# Mutations in a minibinder against the VWFC domain of rat intestinal mucin-like protein

The starting design is an 82-residue minibinder with no confidently predicted placement on its target, the VWFC domain of intestinal mucin-like protein from Rattus norvegicus. All structures and effects on binding described here are computed estimates, plausible but not measured.

Target sequence: CGCVGPDNVPREFGEHFEFDCKDCVCLEGGSGIVCQPKKCARGNLTTCEEDGTYLVVEADPDDKCCNTTSCK

Starting sequence: SRFFTFTVKDDNGITETFFLDVEKESETSYTVYATSDLRDATIYLNLDDEADLYEKLRSKILQIARMYYKNPRIIGEKEANQ

Modelled complex:
Amino acid sequence: CGCVGPDNVPREFGEHFEFDCKDCVCLEGGSGIVCQPKKCARGNLTTCEEDGTYLVVEADPDDKCCNTTSCK
Amino acid sequence: SRFFTFTVKDDNGITETFFLDVEKESETSYTVYATSDLRDATIYLNLDDEADLYEKLRSKILQIARMYYKNPRIIGEKEANQ
Repeated sequence: CGCVGPDNVPREFGEHFEFDCKDCVCLEGGSGIVCQPKKCARGNLTTCEEDGTYLVVEADPDDKCCNTTSCK
Repeated sequence: SRFFTFTVKDDNGITETFFLDVEKESETSYTVYATSDLRDATIYLNLDDEADLYEKLRSKILQIARMYYKNPRIIGEKEANQ
């Protein structure tokens, strides 16, 4: 009752997990696993709205799949 | 490996094309990788055999499409081999 993904790890229906820098979910009803590019929690800024600020992009030390973005 | 394309359309007129690559792992294990022309997602499916492969893939795509669309139906399908 669940999914076995490309990493051969059994997952429960509705379980979210990360694989290959993607956010994956084990679909209910045995429909398979759907993976999307990971949404990074700290930032996905492409512009800065405030005048006089600029975009800073740095690697996230806690997650090699992500960057942190900030203004100023 | 075998390659399939399914195009799905819902009641709102939205279409999505899925590109499926079926790889044989063993006599009892097949892995299906699906991507989309609309969403940046990868779908992984496992099959135990290739009996009725076309219908199995079609059914699985519709199951997935029902999670996103109202009353989806397949309006285009084809197979290409490498």

Each design is made from the best one so far, called the working design.

## Asp40Pro + Ala41Met

Consider Asp40Pro + Ala41Met, in the binder's fourth strand. Relative to the starting design, predicted affinity is raised. The binder now takes a defined position, with Pro40 against target Pro37 and Met41 against target Val34. Removing a charge and lengthening a nonpolar side chain plausibly suits these hydrophobic partners, although neither mutation can be credited alone. Both enter the working design.

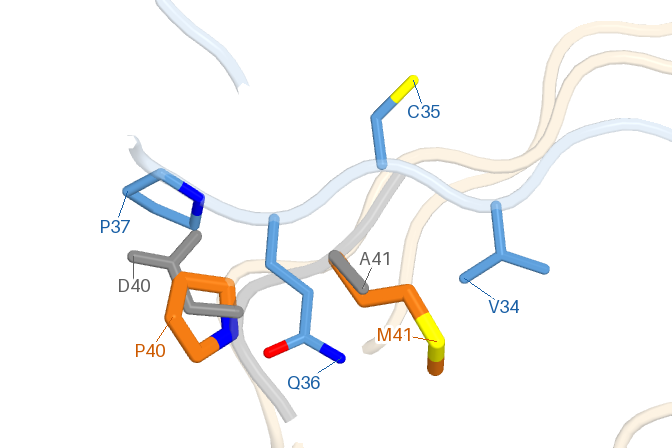
Asp40Pro + Ala41Met with target Val34, Cys35, Gln36 and Pro37, showing old side chains in gray, new ones in orange and target residues in blue. Throughout, dashed lines are the polar contacts of just the one model drawn; some don't hold up in repeat predictions, and the text doesn't count them.

## Tyr44Val

The predicted affinity of the Tyr44Val variant, set against the working design, comes out far behind. Binder Tyr44, also in the fourth strand, rests on target Pro6, Ile33 and Cys35 and shares a backbone hydrogen bond with Ile33. With valine, the binder can no longer be placed reliably. Valine is probably too small to cover the surface that the ring spans, and Tyr44 stays.

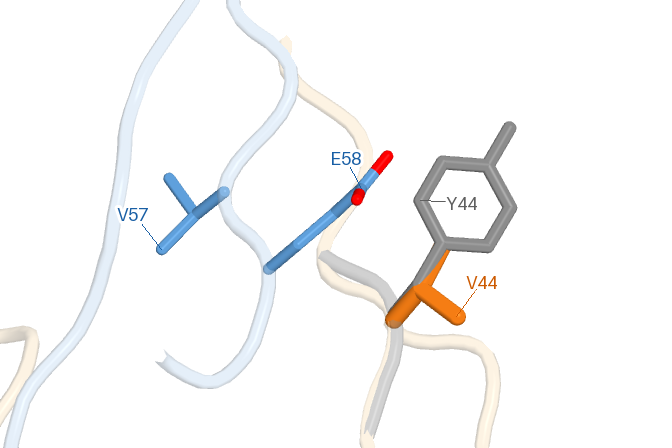
Tyr44Val with target Val57 and Glu58, the old binder superimposed on the new pose.

## Tyr44Ile

With Tyr44Ile, modelled affinity for the target worsens. The ring's contacts with target Pro6, Ile33 and Cys35 again give way to an uncertain placement. Isoleucine is larger than valine and well suited to strands, so hydrophobicity and strand preference alone seem insufficient here. The mutation is dropped.

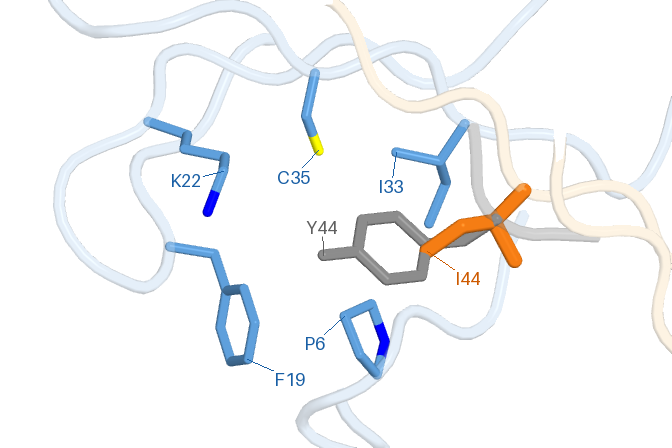
Tyr44Ile with target Pro6, Phe19, Lys22, Ile33 and Cys35.

## Pro40Met

After Pro40Met, the binder is expected to show about the same affinity as the working design. Where proline sits against target Pro37, methionine only grazes Cys35, Gln36 and Pro37. Binder Met41, Thr42 and Ile43 gain packing against target Gln36, Lys22 and Val34, respectively. In the binder's first helix, however, Gln63 loses its hydrogen bond to target Ser31 and Met67 leaves target Leu27. These changes may offset one another, and Pro40 is retained.

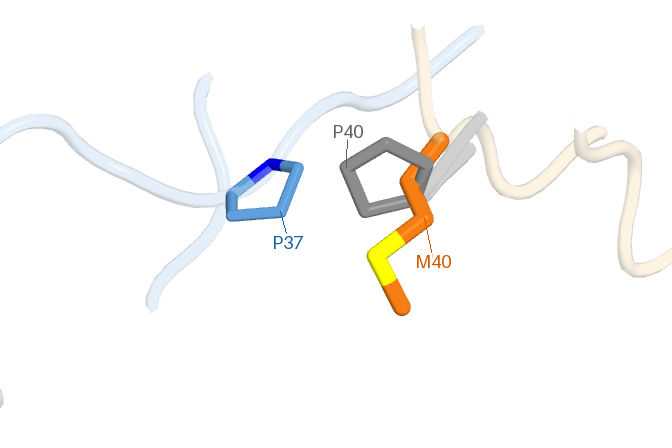
Pro40Met with target Pro37.

## Thr42Gln + Met67Tyr

Consider Thr42Gln + Met67Tyr: predicted affinity is neither clearly raised nor lowered. On the binder strand, Gln42 replaces threonine's hydrogen bond to target Lys22 with packing and keeps the backbone hydrogen bond to target Cys35. On the helix, Tyr67 meets target Leu27 as methionine does, while Ile64 loses contact with target Val34. Both mutated positions keep their partners, which may explain the even result. Neither mutation is kept.

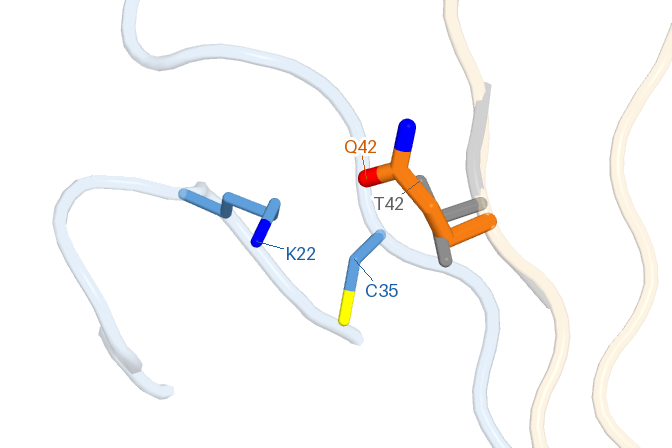
Thr42Gln with target Lys22 and Cys35.

## Thr42Val + Lys60Ser

The computed affinity of the Thr42Val + Lys60Ser variant comes out about even with the working design. Binder Val42 leans on target Lys22 instead of hydrogen bonding to it, and the backbone bond to target Cys35 persists, suggesting that the main chain matters most here. On the helix, Lys60 hydrogen bonds to the backbone of target Gly30, whereas Ser60 finds no lasting partner. Binder Gln63 gains a bond to the backbone of target Gly29, and Ile64 parts from target Val34. The working design is unchanged.

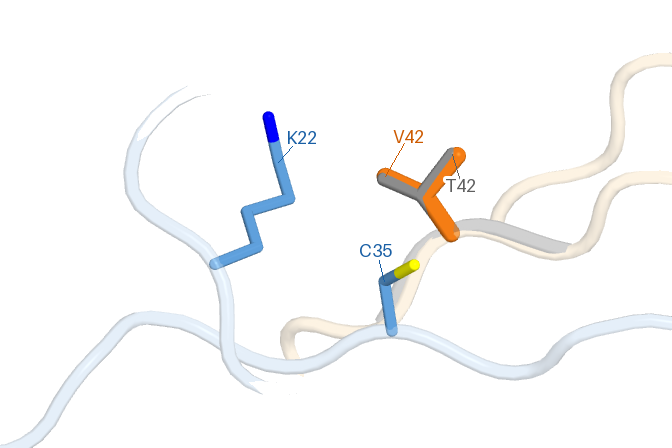
Thr42Val with target Lys22 and Cys35.

## Ile43Leu + Ile64Asp

With Ile43Leu + Ile64Asp, predicted affinity worsens sharply. In the working design, strand residue Ile43 brushes target Ile33 and Val34, and helix residue Ile64 presses against Val34. The variant has no dependable docking position. A carboxylate beside a nonpolar patch is a likely cause, but the altered shape at position 43 could also contribute. Both mutations are discarded.

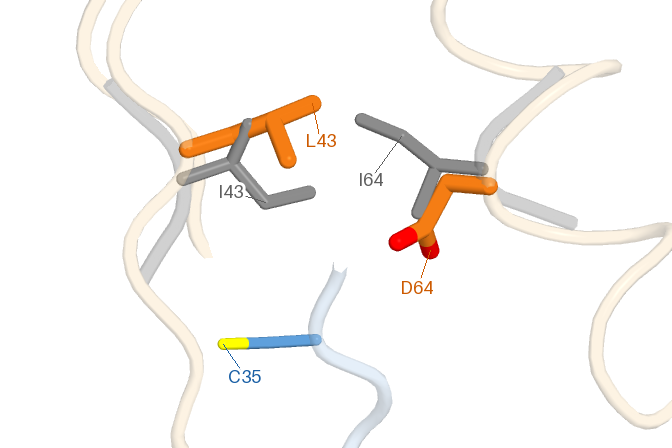
Ile43Leu + Ile64Asp with target Cys35, the old binder superimposed on the new pose.

## Leu45Ile

After Leu45Ile, the binder shows a predicted gain in affinity over the working design. Leu45, in the fourth strand, lies against the target loop at Ser31 and Gly32, which isoleucine touches only lightly. Meanwhile, binder Ile64 gains contact with target Leu27. The lighter local contact does not explain the gain, although a β-branched residue may steady the strand or adjust how the helix sits. Ile45 is carried forward.

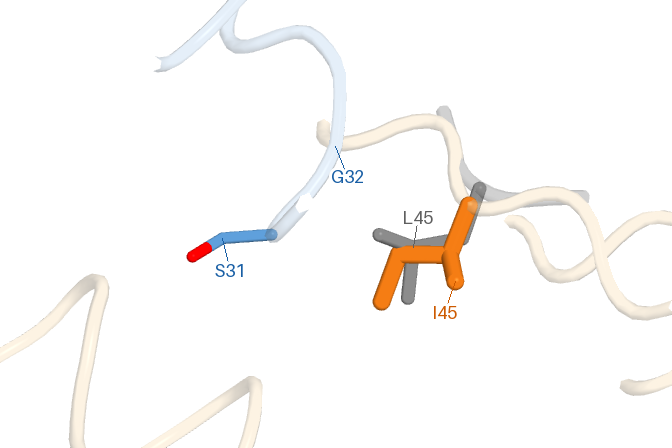
Leu45Ile with target Ser31 and Gly32.

## Tyr44Phe + Lys60Ala

Consider Tyr44Phe + Lys60Ala. Relative to the working design, modelled affinity is essentially unchanged. Binder Phe44 preserves the packing with target Pro6, Ile33 and Cys35 and the backbone bond to Ile33. Ala60 gives up lysine's bond to target Gly30 and its packing with Ser31, only skimming Leu27 and Ser31.

Elsewhere, binder Lys56 gains hydrogen bonds to the backbone of target Gly29 and Gly30, and Ile43 settles against target Val34, while binder Ile64 and Met67 both leave target Leu27. The exchanges appear to balance, and the pair is not adopted.

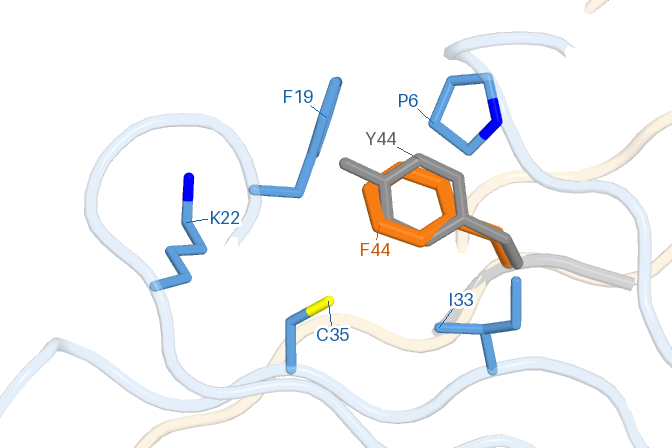
Tyr44Phe with target Pro6, Phe19, Lys22, Ile33 and Cys35.

## Pro40Val + Lys60Val

The predicted affinity of the Pro40Val + Lys60Val variant comes out ahead of the working design. Val40 trades proline's packing against target Pro37 for glancing contact with Cys35, Gln36 and Pro37. Val60 stays against target Ser31 but lacks lysine's bond to Gly30. Binder Met41, Thr42 and Ile43 gain packing with target Gln36, Lys22 and Val34, respectively, while Ile64 and Met67 lose target Leu27.

Valine may make a more regular strand than proline. However, Pro40Met brings the same added strand contacts without a predicted benefit, so these alone do not explain the result. Both valines join the working design.

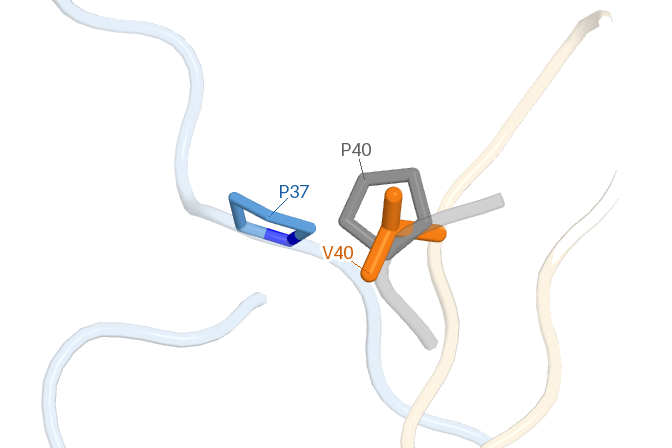
Pro40Val with target Pro37.

## Glu27Asn + Met41Phe

With Glu27Asn + Met41Phe, computed affinity is maintained. Binder position 27 lies in a loop and makes no persistent target contact with either side chain. Phe41 covers target Val34 and Gln36 as methionine does, suggesting room for either large nonpolar residue. Binder Lys56 loses a hydrogen bond to the backbone of target Ser31. Neither mutation is retained.

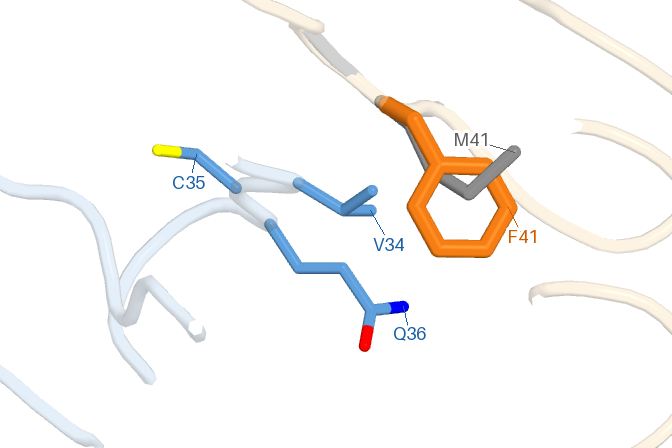
Met41Phe with target Val34, Cys35 and Gln36.

## Tyr44Phe

After Tyr44Phe alone, predicted affinity is on a par with the working design. Phenylalanine keeps tyrosine's contacts with target Pro6, Ile33 and Cys35, including the backbone bond, and adds target Phe19. Binder Gln63 loses its bond to the backbone of target Glu28. The hydroxyl appears dispensable, but removing it offers no clear advantage, so Tyr44 remains.

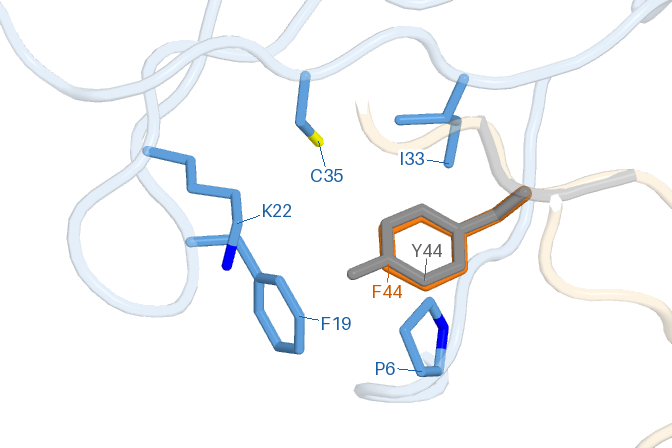
Tyr44Phe with target Pro6, Phe19, Lys22, Ile33 and Cys35.

## Ile45Leu + Val60Ala

Consider Ile45Leu + Val60Ala: expected affinity stays about level. Binder Leu45 meets target Ser31 more fully than isoleucine does, while Ala60 replaces valine's packing there with faint contact to target Leu27 and Ser31. Binder Lys56 rearranges along the target loop, hydrogen bonding to the backbone of Gly29, resting on Gly30 and exchanging its earlier Ser31 contacts for a bond through its own backbone. Thr42 loses its packing with target Lys22. The loop seems to accept several arrangements, and the working design stands.

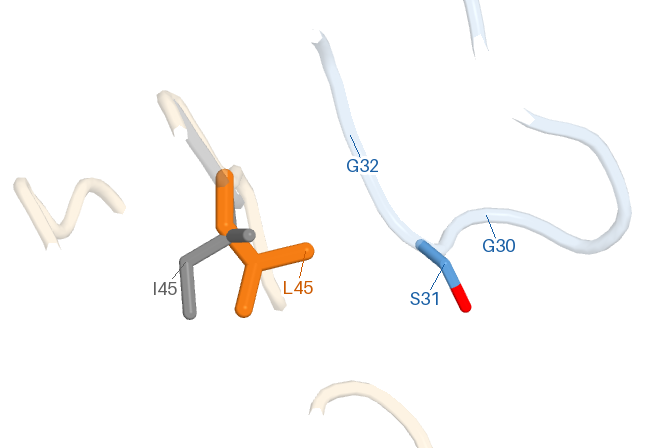
Ile45Leu with target Gly30, Ser31 and Gly32.

## Arg39Ser + Tyr44Ile

The modelled affinity of the Arg39Ser + Tyr44Ile variant falls far behind the working design. At binder strand position 39, both arginine and serine only graze target Gln36. Ile44 keeps the backbone bond to target Ile33 and the contact with Pro6, but loses the ring's packing against Ile33 and Cys35. Binder Gln63 gains packing with target Glu28, and Thr42 loses it with target Lys22. Given the earlier result for Tyr44Ile alone, the missing ring is a likely cause, though Arg39Ser may contribute. Neither is kept.

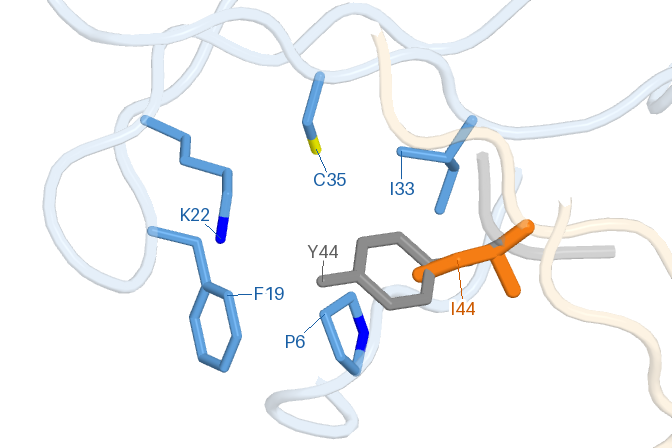
Tyr44Ile with target Pro6, Phe19, Lys22, Ile33 and Cys35.

## Asp40Val + Ala41Met + Leu45Ile + Lys60Val

The best design overall is the one produced by Pro40Val + Lys60Val, which differs from the start by these four mutations. Its predicted binding is far better than that of the starting design, and its interface is modelled with moderate confidence.

Final sequence: SRFFTFTVKDDNGITETFFLDVEKESETSYTVYATSDLRVMTIYINLDDEADLYEKLRSVILQIARMYYKNPRIIGEKEANQ

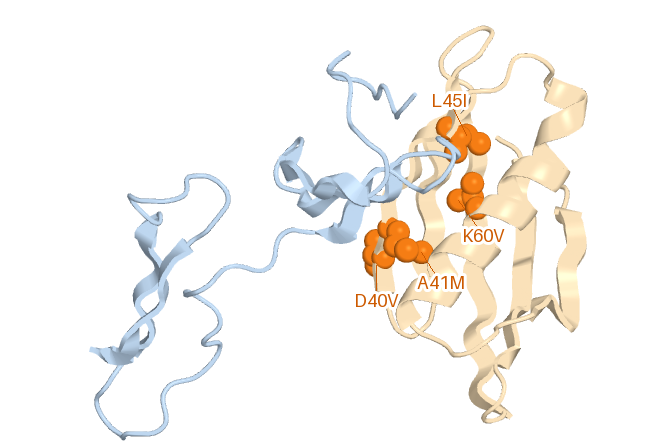
The final complex, with the target in pale blue, the binder in pale orange and side chains that differ from the start as orange spheres.

The predictions favor a binder strand that pairs with the target's strand, through backbone hydrogen bonds from positions 42 and 44 to target Cys35 and Ile33. Nonpolar binder residues Met41, Ile43 and Ile64 gather around target Val34. From the helix, Lys56, Val60 and Gln63 engage the target loop around Ser31, and Tyr68 hydrogen bonds to target Gln36.

The clearest predicted preference is an aromatic ring, tyrosine or phenylalanine, at binder position 44. Position 41 suits methionine or phenylalanine, while positions 40, 42 and 60 tolerate several side chains. Isoleucine is favored at 45, although leucine does as well when paired with Ala60. The changes to avoid are a β-branched aliphatic residue at 44 and, on the evidence of one double mutant, a negative charge at 64 together with leucine at 43.